# A nanobody interface with a YfiR family protein

## The starting complex

The target is a YfiR family protein from Sphingomonas, possibly a single domain of it.

Target sequence: MDALKCGLGLISALALCWAPAAGADTGVATAVKATYLVKFAQYVAWPPSTFANPSAPINLCIVGRDPFGSGIDQAAKGERVDRHPIVVRRMASIDRNSPCHIAFVAGAVAAKALPAVEGAPILTVTDLSETRLHGLMQFDLRGGHIGFQIDDVAARRAGLDISSRLLAIAFSLTSRPAQ

Starting nanobody: QVQLQESGGGLVQAGGSLRLSCAASGNIDRASYMGWYRQAPGKERELVASINFFGYKRYADSVKGRFTISRDNAKNTVYLQMNSLKPEDTAVYYCAARDGPWFRLGGDRAEDYRYWGQGTQVTVSS

Structure prediction before any mutation:
Amino acid sequence: MDALKCGLGLISALALCWAPAAGADTGVATAVKATYLVKFAQYVAWPPSTFANPSAPINLCIVGRDPFGSGIDQAAKGERVDRHPIVVRRMASIDRNSPCHIAFVAGAVAAKALPAVEGAPILTVTDLSETRLHGLMQFDLRGGHIGFQIDDVAARRAGLDISSRLLAIAFSLTSRPAQ
Amino acid sequence: QVQLQESGGGLVQAGGSLRLSCAASGNIDRASYMGWYRQAPGKERELVASINFFGYKRYADSVKGRFTISRDNAKNTVYLQMNSLKPEDTAVYYCAARDGPWFRLGGDRAEDYRYWGQGTQVTVSS
């Protein structure tokens, strides 16, 4: 009659220790971040030279590890800024000549990818829940809230113009007085 | 000061539809995160749906698949499309707004909402 302790109890305990409840919250957080990434396009102006024509896509590049899967493709479906449709692209690496306007950079490649595009007009985004590495923006979790940090000095140096509406809602903002 | 004005409530037969609107005015930057709450007689006020600045949506389990929240930032207006209405949906529906645009992982809390409308009655007859 001791089979109940070895079989059911151990399986239940292992399942509870490995509990998918944390994975469910992780899934929601990932979906929220995918929505944010797509919507960032409405608050950033790129140099006109990054577009071949007025209808050329805004390329949202997922570089390295893709935590979003099809969810970000769904979030981007039908989205556009003016005449620029938002298009999701996936790539293993990135450099200054990659056709990216937004680059979410994750996984082992991030340490090499971020310096490779430094100063290029590419909005680089990382996630502080996964890495200490900083892009021009990084997702950040504070008090249960999903937000982001922005380095506007570096963004301007790269030729990007980030809307004051987006800057105003960042958890942290690196900015310099006009001089 | 944010003022919230609800409209679109009324009497409807079970299985019918209503569309609620909530227009925000005043210092509308403080209405970045908006939602709908409802309160039936003898019950506590409960979340129905909320939507953040970027349009990410949350729904109560009891309304998922039947209700849709949306927003028009140009008009500073939030909508609640209510389909397949049931008598259990009978309540006063309140529009609410809070500071801060950020999505809260642990769920919405009514005490975080600073601004409230006066409410609109929805009655679903069987």

Nothing here was measured: all structures and outcomes are computed predictions. Numbering runs sequentially along each chain and follows no antibody scheme.

The binder's CDR2 rests on helices, with Phe53, Phe54 and Tyr56 packed against them and Asn52 hydrogen-bonded to target Tyr36. CDR3 reaches a strand containing target His145 and Ile146, and its Phe103 and Leu105 also touch a helix. All edits are to the binder. Each variant is built on and compared with the current lead, the best design so far.

## CDR3 and the aromatic residues of CDR2

What does P101G/E111S do? Binder Pro101 packs against target Ile169, while binder Glu111 has no stable contact.

Result: The calculation favors this variant, which becomes the current lead. Gly101 only grazes target Tyr36 and Ile169, Ser111 makes no stable contact, and binder Arg98 loses its hydrogen bond to target His145. These contacts do not explain the gain, which could come from either edit.

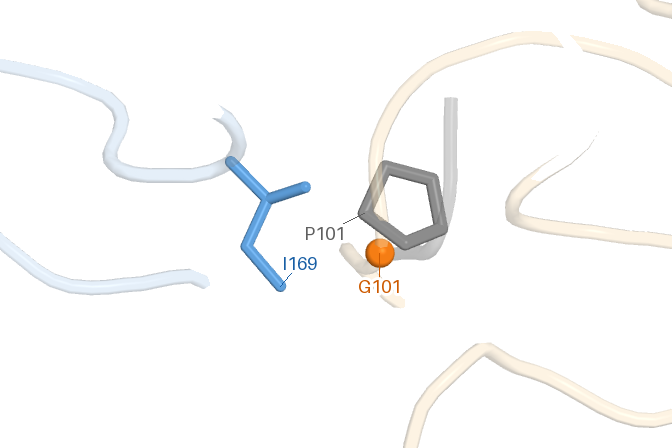
P101G beside target Ile169, with the old side chain gray, the new one orange and target residues blue. The close-ups each come from a single predicted structure, whose polar contacts are dashed; the description keeps to bonds found in a majority of the models.

How does F53Y/R104S compare? Binder Phe53 lies against target Tyr43, Arg165 and Ile169, and binder Arg104 against target His145.

Result: It is strongly disfavored, with no reliable pose. An added hydroxyl may fit poorly at 53, but the shortening at 104 could also matter.

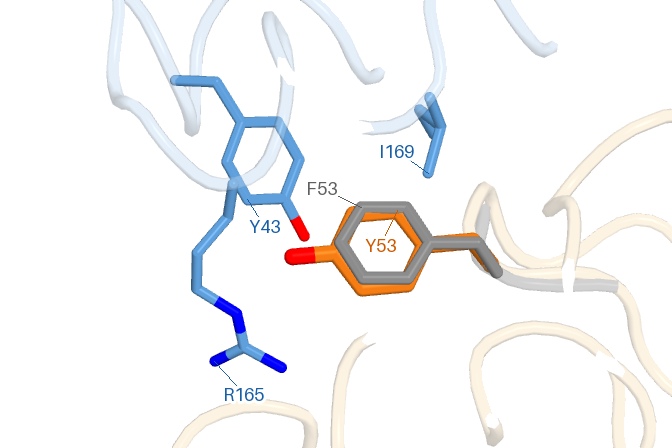
F53Y with target Tyr43, Arg165 and Ile169.

What happens with Y56G/L105P? Binder Tyr56 covers target Ala31, Val32 and Thr35. Binder Leu105 touches target Asp25, Ala29 and Ile146 and forms a backbone hydrogen bond with Gly144.

Result: The calculation strongly disfavors the pair and cannot place the binder with confidence. Glycine removes a packing side chain, and proline lacks a backbone NH, so either could undermine the interface.

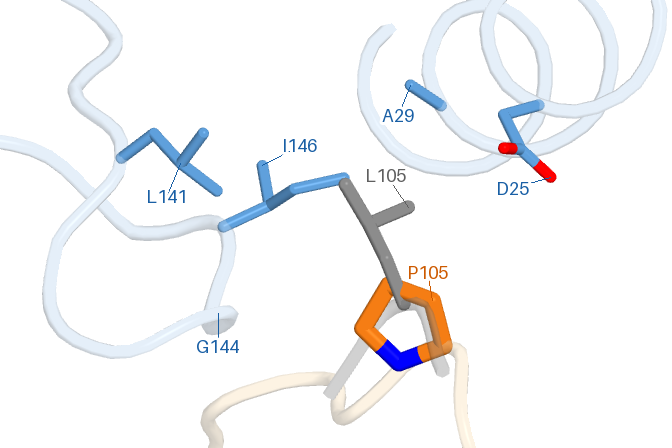
L105P with target Asp25, Ala29, Leu141, Gly144 and Ile146.

What about F53W/Y56M? This replaces the binder rings facing target Tyr43, Arg165 and Ile169 on one side, and Ala31, Val32 and Thr35 on the other.

Result: This variant is also heavily disfavored. Trp53 adds target Leu166 and Met56 trades target Ala31 for Tyr36, but binder Phe54 loses target Phe40. A bulkier residue at 53 may displace its neighbor, though methionine's role is unresolved.

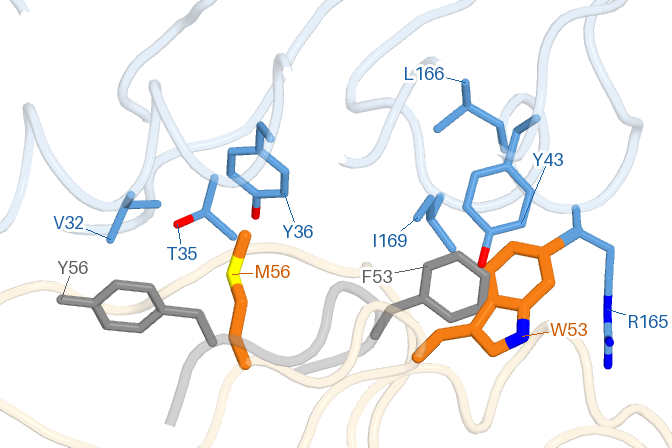
F53W/Y56M with target Val32, Thr35, Tyr36, Tyr43, Arg165, Leu166 and Ile169.

How does F54W/R104T fare? Binder Phe54 sits among target Tyr36, Lys39, Phe40, Tyr43, Phe148, Leu166 and Ile169. Binder Arg104 rests on target His145.

Result: The pair is disfavored by a wide margin, and no dependable pose emerges. The largely hydrophobic pocket may be too tight for tryptophan, although threonine could contribute.

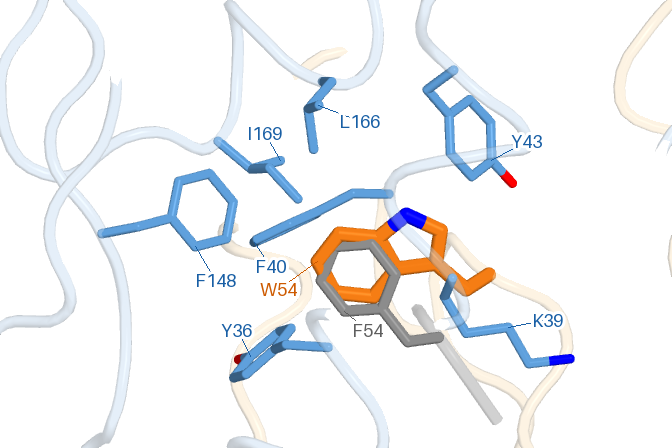
F54W amid target Tyr36, Lys39, Phe40, Tyr43, Phe148, Leu166 and Ile169.

What follows from F103Y/R104S? Binder Phe103 packs on target Val28 and Val32 and bonds backbone to backbone with Ile146. Binder Arg104 contacts target His145.

Result: The calculation has no real preference, so the current lead stays. Tyr103 keeps those contacts and adds a backbone hydrogen bond to target Tyr36, while Ser104 only brushes target Gly144 and His145. Serine's tolerance here suggests that F53Y was the problem in F53Y/R104S.

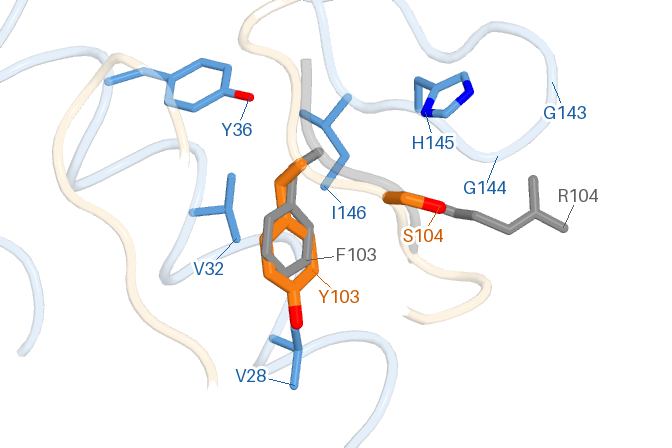
F103Y/R104S with target Val28, Val32, Tyr36 and Gly143 through Ile146.

## CDR1 and the helix-facing side of CDR2

What is the effect of D29L/Y56L? Binder Asp29 has no stable contact, and binder Tyr56 lies on target Ala31, Val32 and Thr35.

Result: Favored by the calculation, this becomes the current lead. Leu29 reaches target Arg165, and Leu56 packs on target Val32, Thr35 and Tyr36, though binder Phe103 loses target Val28. Leucine may suit the nonpolar parts of these helices, but neither edit can be credited alone.

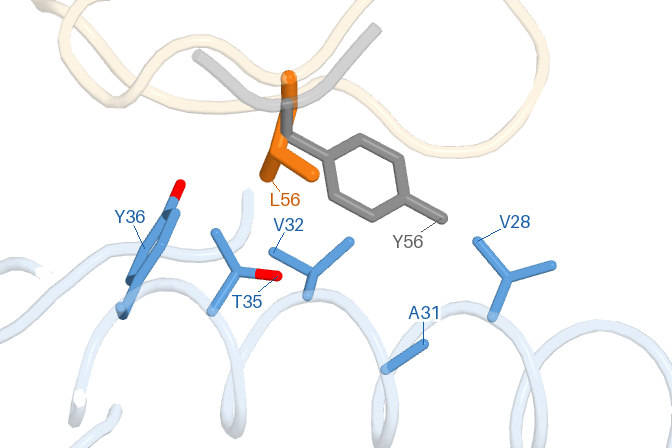
Y56L with target Val28, Ala31, Val32, Thr35 and Tyr36.

Does A31I matter? Binder Ala31 makes no lasting contact with the target.

Result: The edit is favored and joins the current lead. Ile31 has no lasting contact either, but the pose shifts. Binder Leu29 now touches target Ala168, binder Arg30 hydrogen-bonds to that residue's backbone, and binder Ser32 meets target Ile169. Meanwhile, binder Trp102 loses target Gly147 and Ile169. The branched side chain probably acts indirectly, by reshaping CDR1.

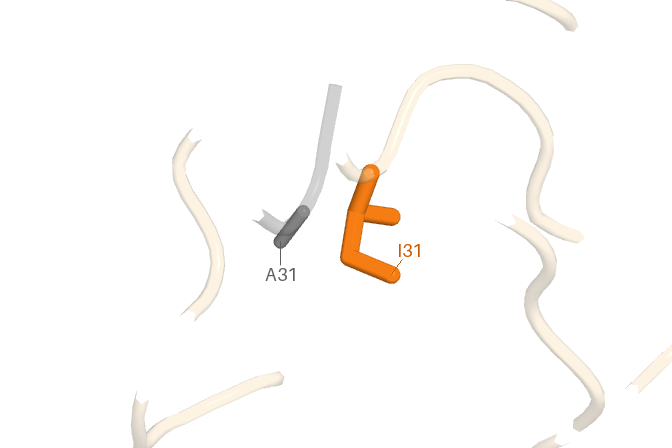
A31I, with no target residue near enough to draw.

What does L56N do? Binder Leu56 packs against target Val32, Thr35 and Tyr36.

Result: The calculation disfavors it. Asn56 keeps the first two contacts but loses target Tyr36. Binder Trp102 and Phe103 gain hydrogen bonds, while binder Gly101 loses its backbone bond to target Ile169 and binder Leu105 stops packing on target Gly144. Since asparagine is close to leucine in size, its polarity is the likely drawback.

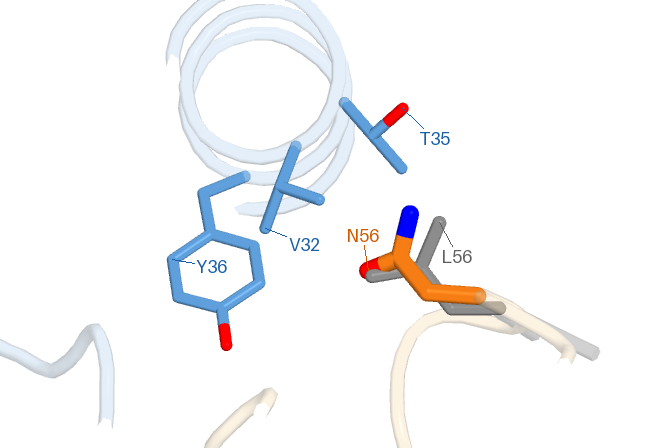
L56N with target Val32, Thr35 and Tyr36.

Where does L29D/R58N stand? Binder Leu29 touches target Arg165 and Ala168, whereas binder Arg58 has no stable partner.

Result: It is neither favored nor disfavored, and is not kept. Asp29 only skims the target, Asn58 has no stable contact, and binder Ser32 loses target Ile169. Leucine's packing at 29 appears dispensable.

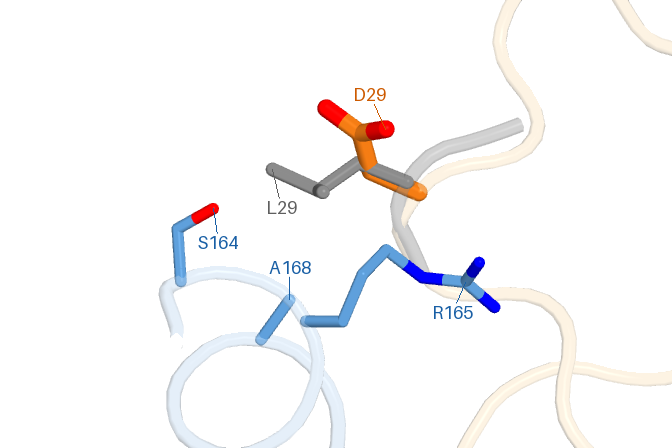
L29D with target Ser164, Arg165 and Ala168.

How is L29F/F54Y received? Binder Leu29 rests on target Arg165 and Ala168, and binder Phe54 occupies the pocket around target Phe40 and Leu166.

Result: The calculation strongly disfavors it and finds no trustworthy pose. Burying a hydroxyl at 54 may be costly, consistent with a snug pocket, though the ring at 29 could share the blame.

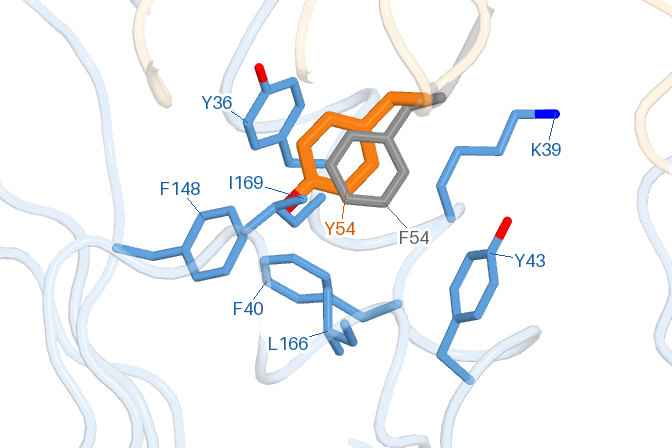
F54Y, overlaid on the earlier design's pose, with target Tyr36, Lys39, Phe40, Tyr43, Phe148, Leu166 and Ile169.

## The loops around target Tyr43, His145 and Ile169

What comes of F53W/R58F? Binder Phe53 now packs on target Tyr43 and Arg165, and binder Arg58 has no steady contact.

Result: This variant is disfavored. Trp53 keeps both contacts and hydrogen-bonds to target Tyr43, Phe58 finds no partner, and binder Leu105 stops packing on target Gly144. The contacts offer no clear explanation, but both tryptophan variants are consistent with limited room at 53.

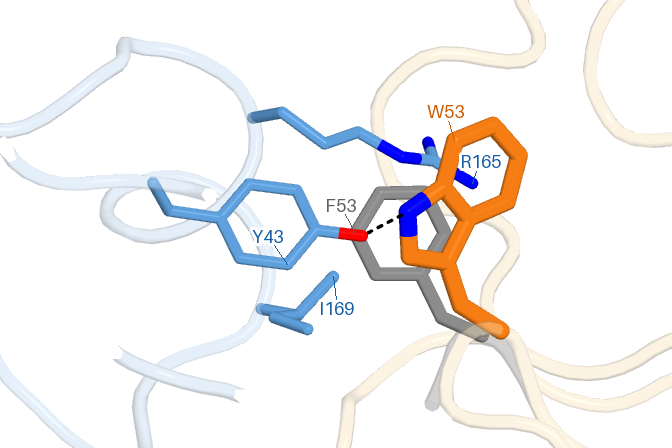
F53W with target Tyr43, Arg165 and Ile169.

What changes with W102S/F103Y? Binder Trp102 lies against target His145 and Phe171. Binder Phe103 touches target Val28 and Val32 and bonds to the backbone of Ile146.

Result: The calculation rates it about level, leaving the current lead in place. Ser102 retains both neighbors and hydrogen-bonds to target His145, and Tyr103 preserves the old contacts. Binder Ser32 and Leu105 lose some packing. A large ring seems unnecessary at 102.

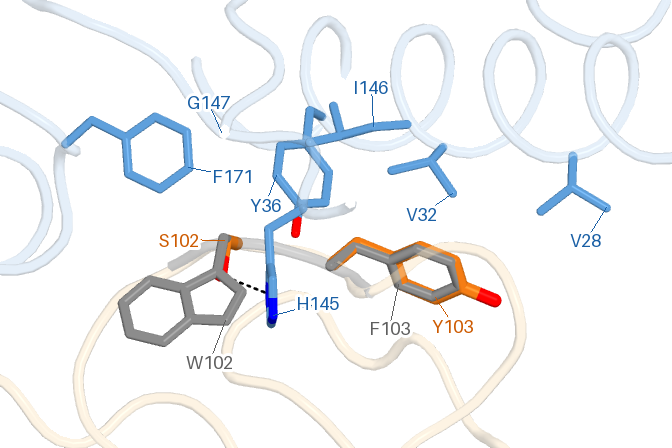
W102S/F103Y with target Val28, Val32, Tyr36, His145, Ile146, Gly147 and Phe171.

What about Y33F/G100N? Binder Tyr33 just reaches target Tyr36, and binder Gly100 grazes target Ile169.

Result: The pair is disfavored by the calculation. Neither new residue holds a contact, and binder Phe103 loses target Val28. The loop's shape may depend on glycine's flexibility or on the tyrosine hydroxyl.

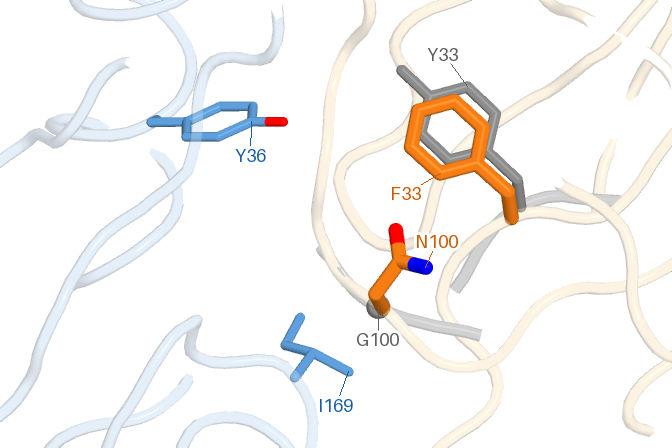
Y33F/G100N with target Tyr36 and Ile169.

How does L29A/G101E compare? Binder Leu29 packs on target Arg165 and Ala168. The backbone of binder Gly101 hydrogen-bonds to target Tyr36 and to the backbone of Ile169.

Result: Neither design is preferred, so the current lead remains. Ala29 bonds through its backbone to target Arg165. Glu101 keeps both hydrogen-bond partners and packs on target Tyr36, Phe148 and Ile169. However, binder Asn52 loses its bond to target Tyr36 and binder Phe54 loses target Ile169, so gains and losses may cancel.

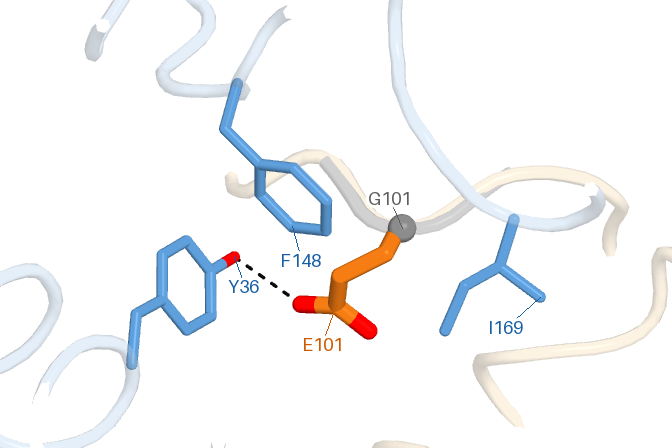
G101E with target Tyr36, Phe148 and Ile169.

What does F53I/F103Y do? Binder Phe53 contacts target Tyr43 and Arg165. Binder Phe103 packs on target Val28 and Val32, with its backbone bonded to Ile146.

Result: The calculation favors this variant, making it the current lead. Ile53 adds packing on target Ile169, and Tyr103 on target Ile146. Both earlier F103Y variants came out level, which hints that the compact isoleucine helps, but it is never tested alone.

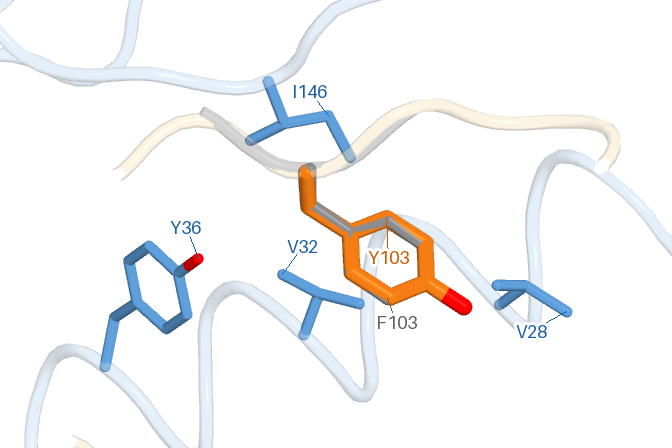
F103Y with target Val28, Val32, Tyr36 and Ile146.

What happens with Y103W/L105K? Binder Tyr103 packs on target Val28, Val32 and Ile146, and binder Leu105 on target Val28, Ala29, Gly144 and Ile146. Their backbones bond to target Ile146 and Gly144, respectively.

Result: It is strongly disfavored, with no reliable placement. Extra bulk or a charge on this hydrophobic surface could disrupt the backbone pairing.

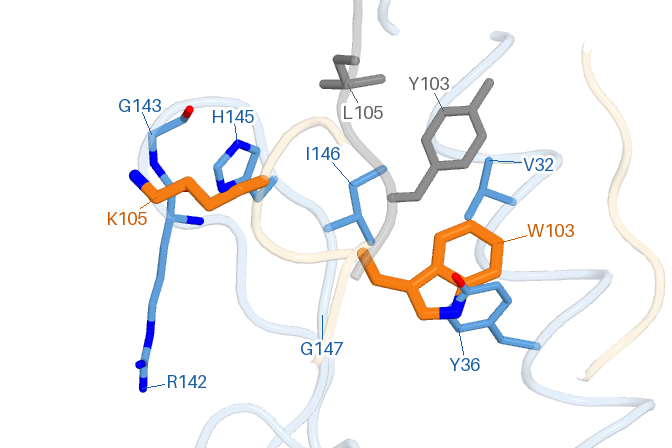
Y103W/L105K, overlaid on the earlier design's pose, with target Val32, Tyr36, Arg142, Gly143, His145, Ile146 and Gly147.

## The whole interface

The best design carries D29L/A31I/F53I/Y56L/P101G/F103Y/E111S. The calculation strongly favors it over the start and is confident in its interface.

Final sequence: QVQLQESGGGLVQAGGSLRLSCAASGNILRISYMGWYRQAPGKERELVASINIFGLKRYADSVKGRFTISRDNAKNTVYLQMNSLKPEDTAVYYCAARDGGWYRLGGDRASDYRYWGQGTQVTVSS

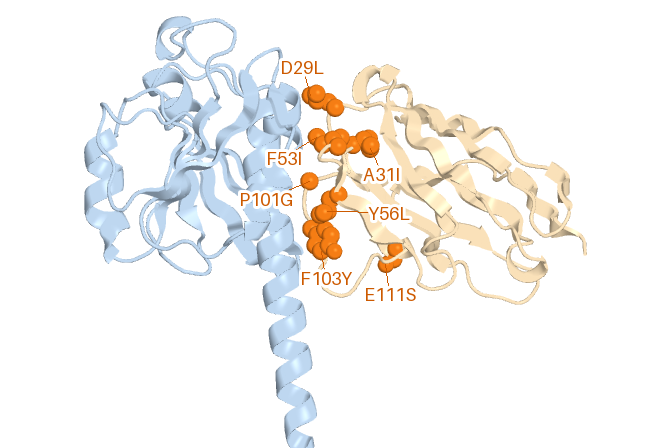
The final complex, with the target pale blue, the binder pale orange and side chains that differ from the start as orange spheres.

The predictions favor a binder with Phe54 in the pocket around target Tyr36, Phe40 and Leu166, flanked by a compact hydrophobic residue at 53 and leucine at 56. In CDR3, they favor tyrosine or phenylalanine at 103 and leucine at 105, covering target Val28 and Ile146 while their backbones pair with target Ile146 and Gly144.

Isoleucine is preferred to alanine at binder position 31, apparently helping CDR1 settle against target Arg165, Ala168 and Ile169. Binder positions 29, 101, 102 and 104 tolerate some quite different side chains.

The predictions argue against asparagine at binder position 56. With less certainty, because these edits came in pairs, they also discourage tyrosine or tryptophan at 53 and 54, glycine or methionine at 56, tryptophan at 103, proline or lysine at 105, and changing Tyr33 and Gly100 together.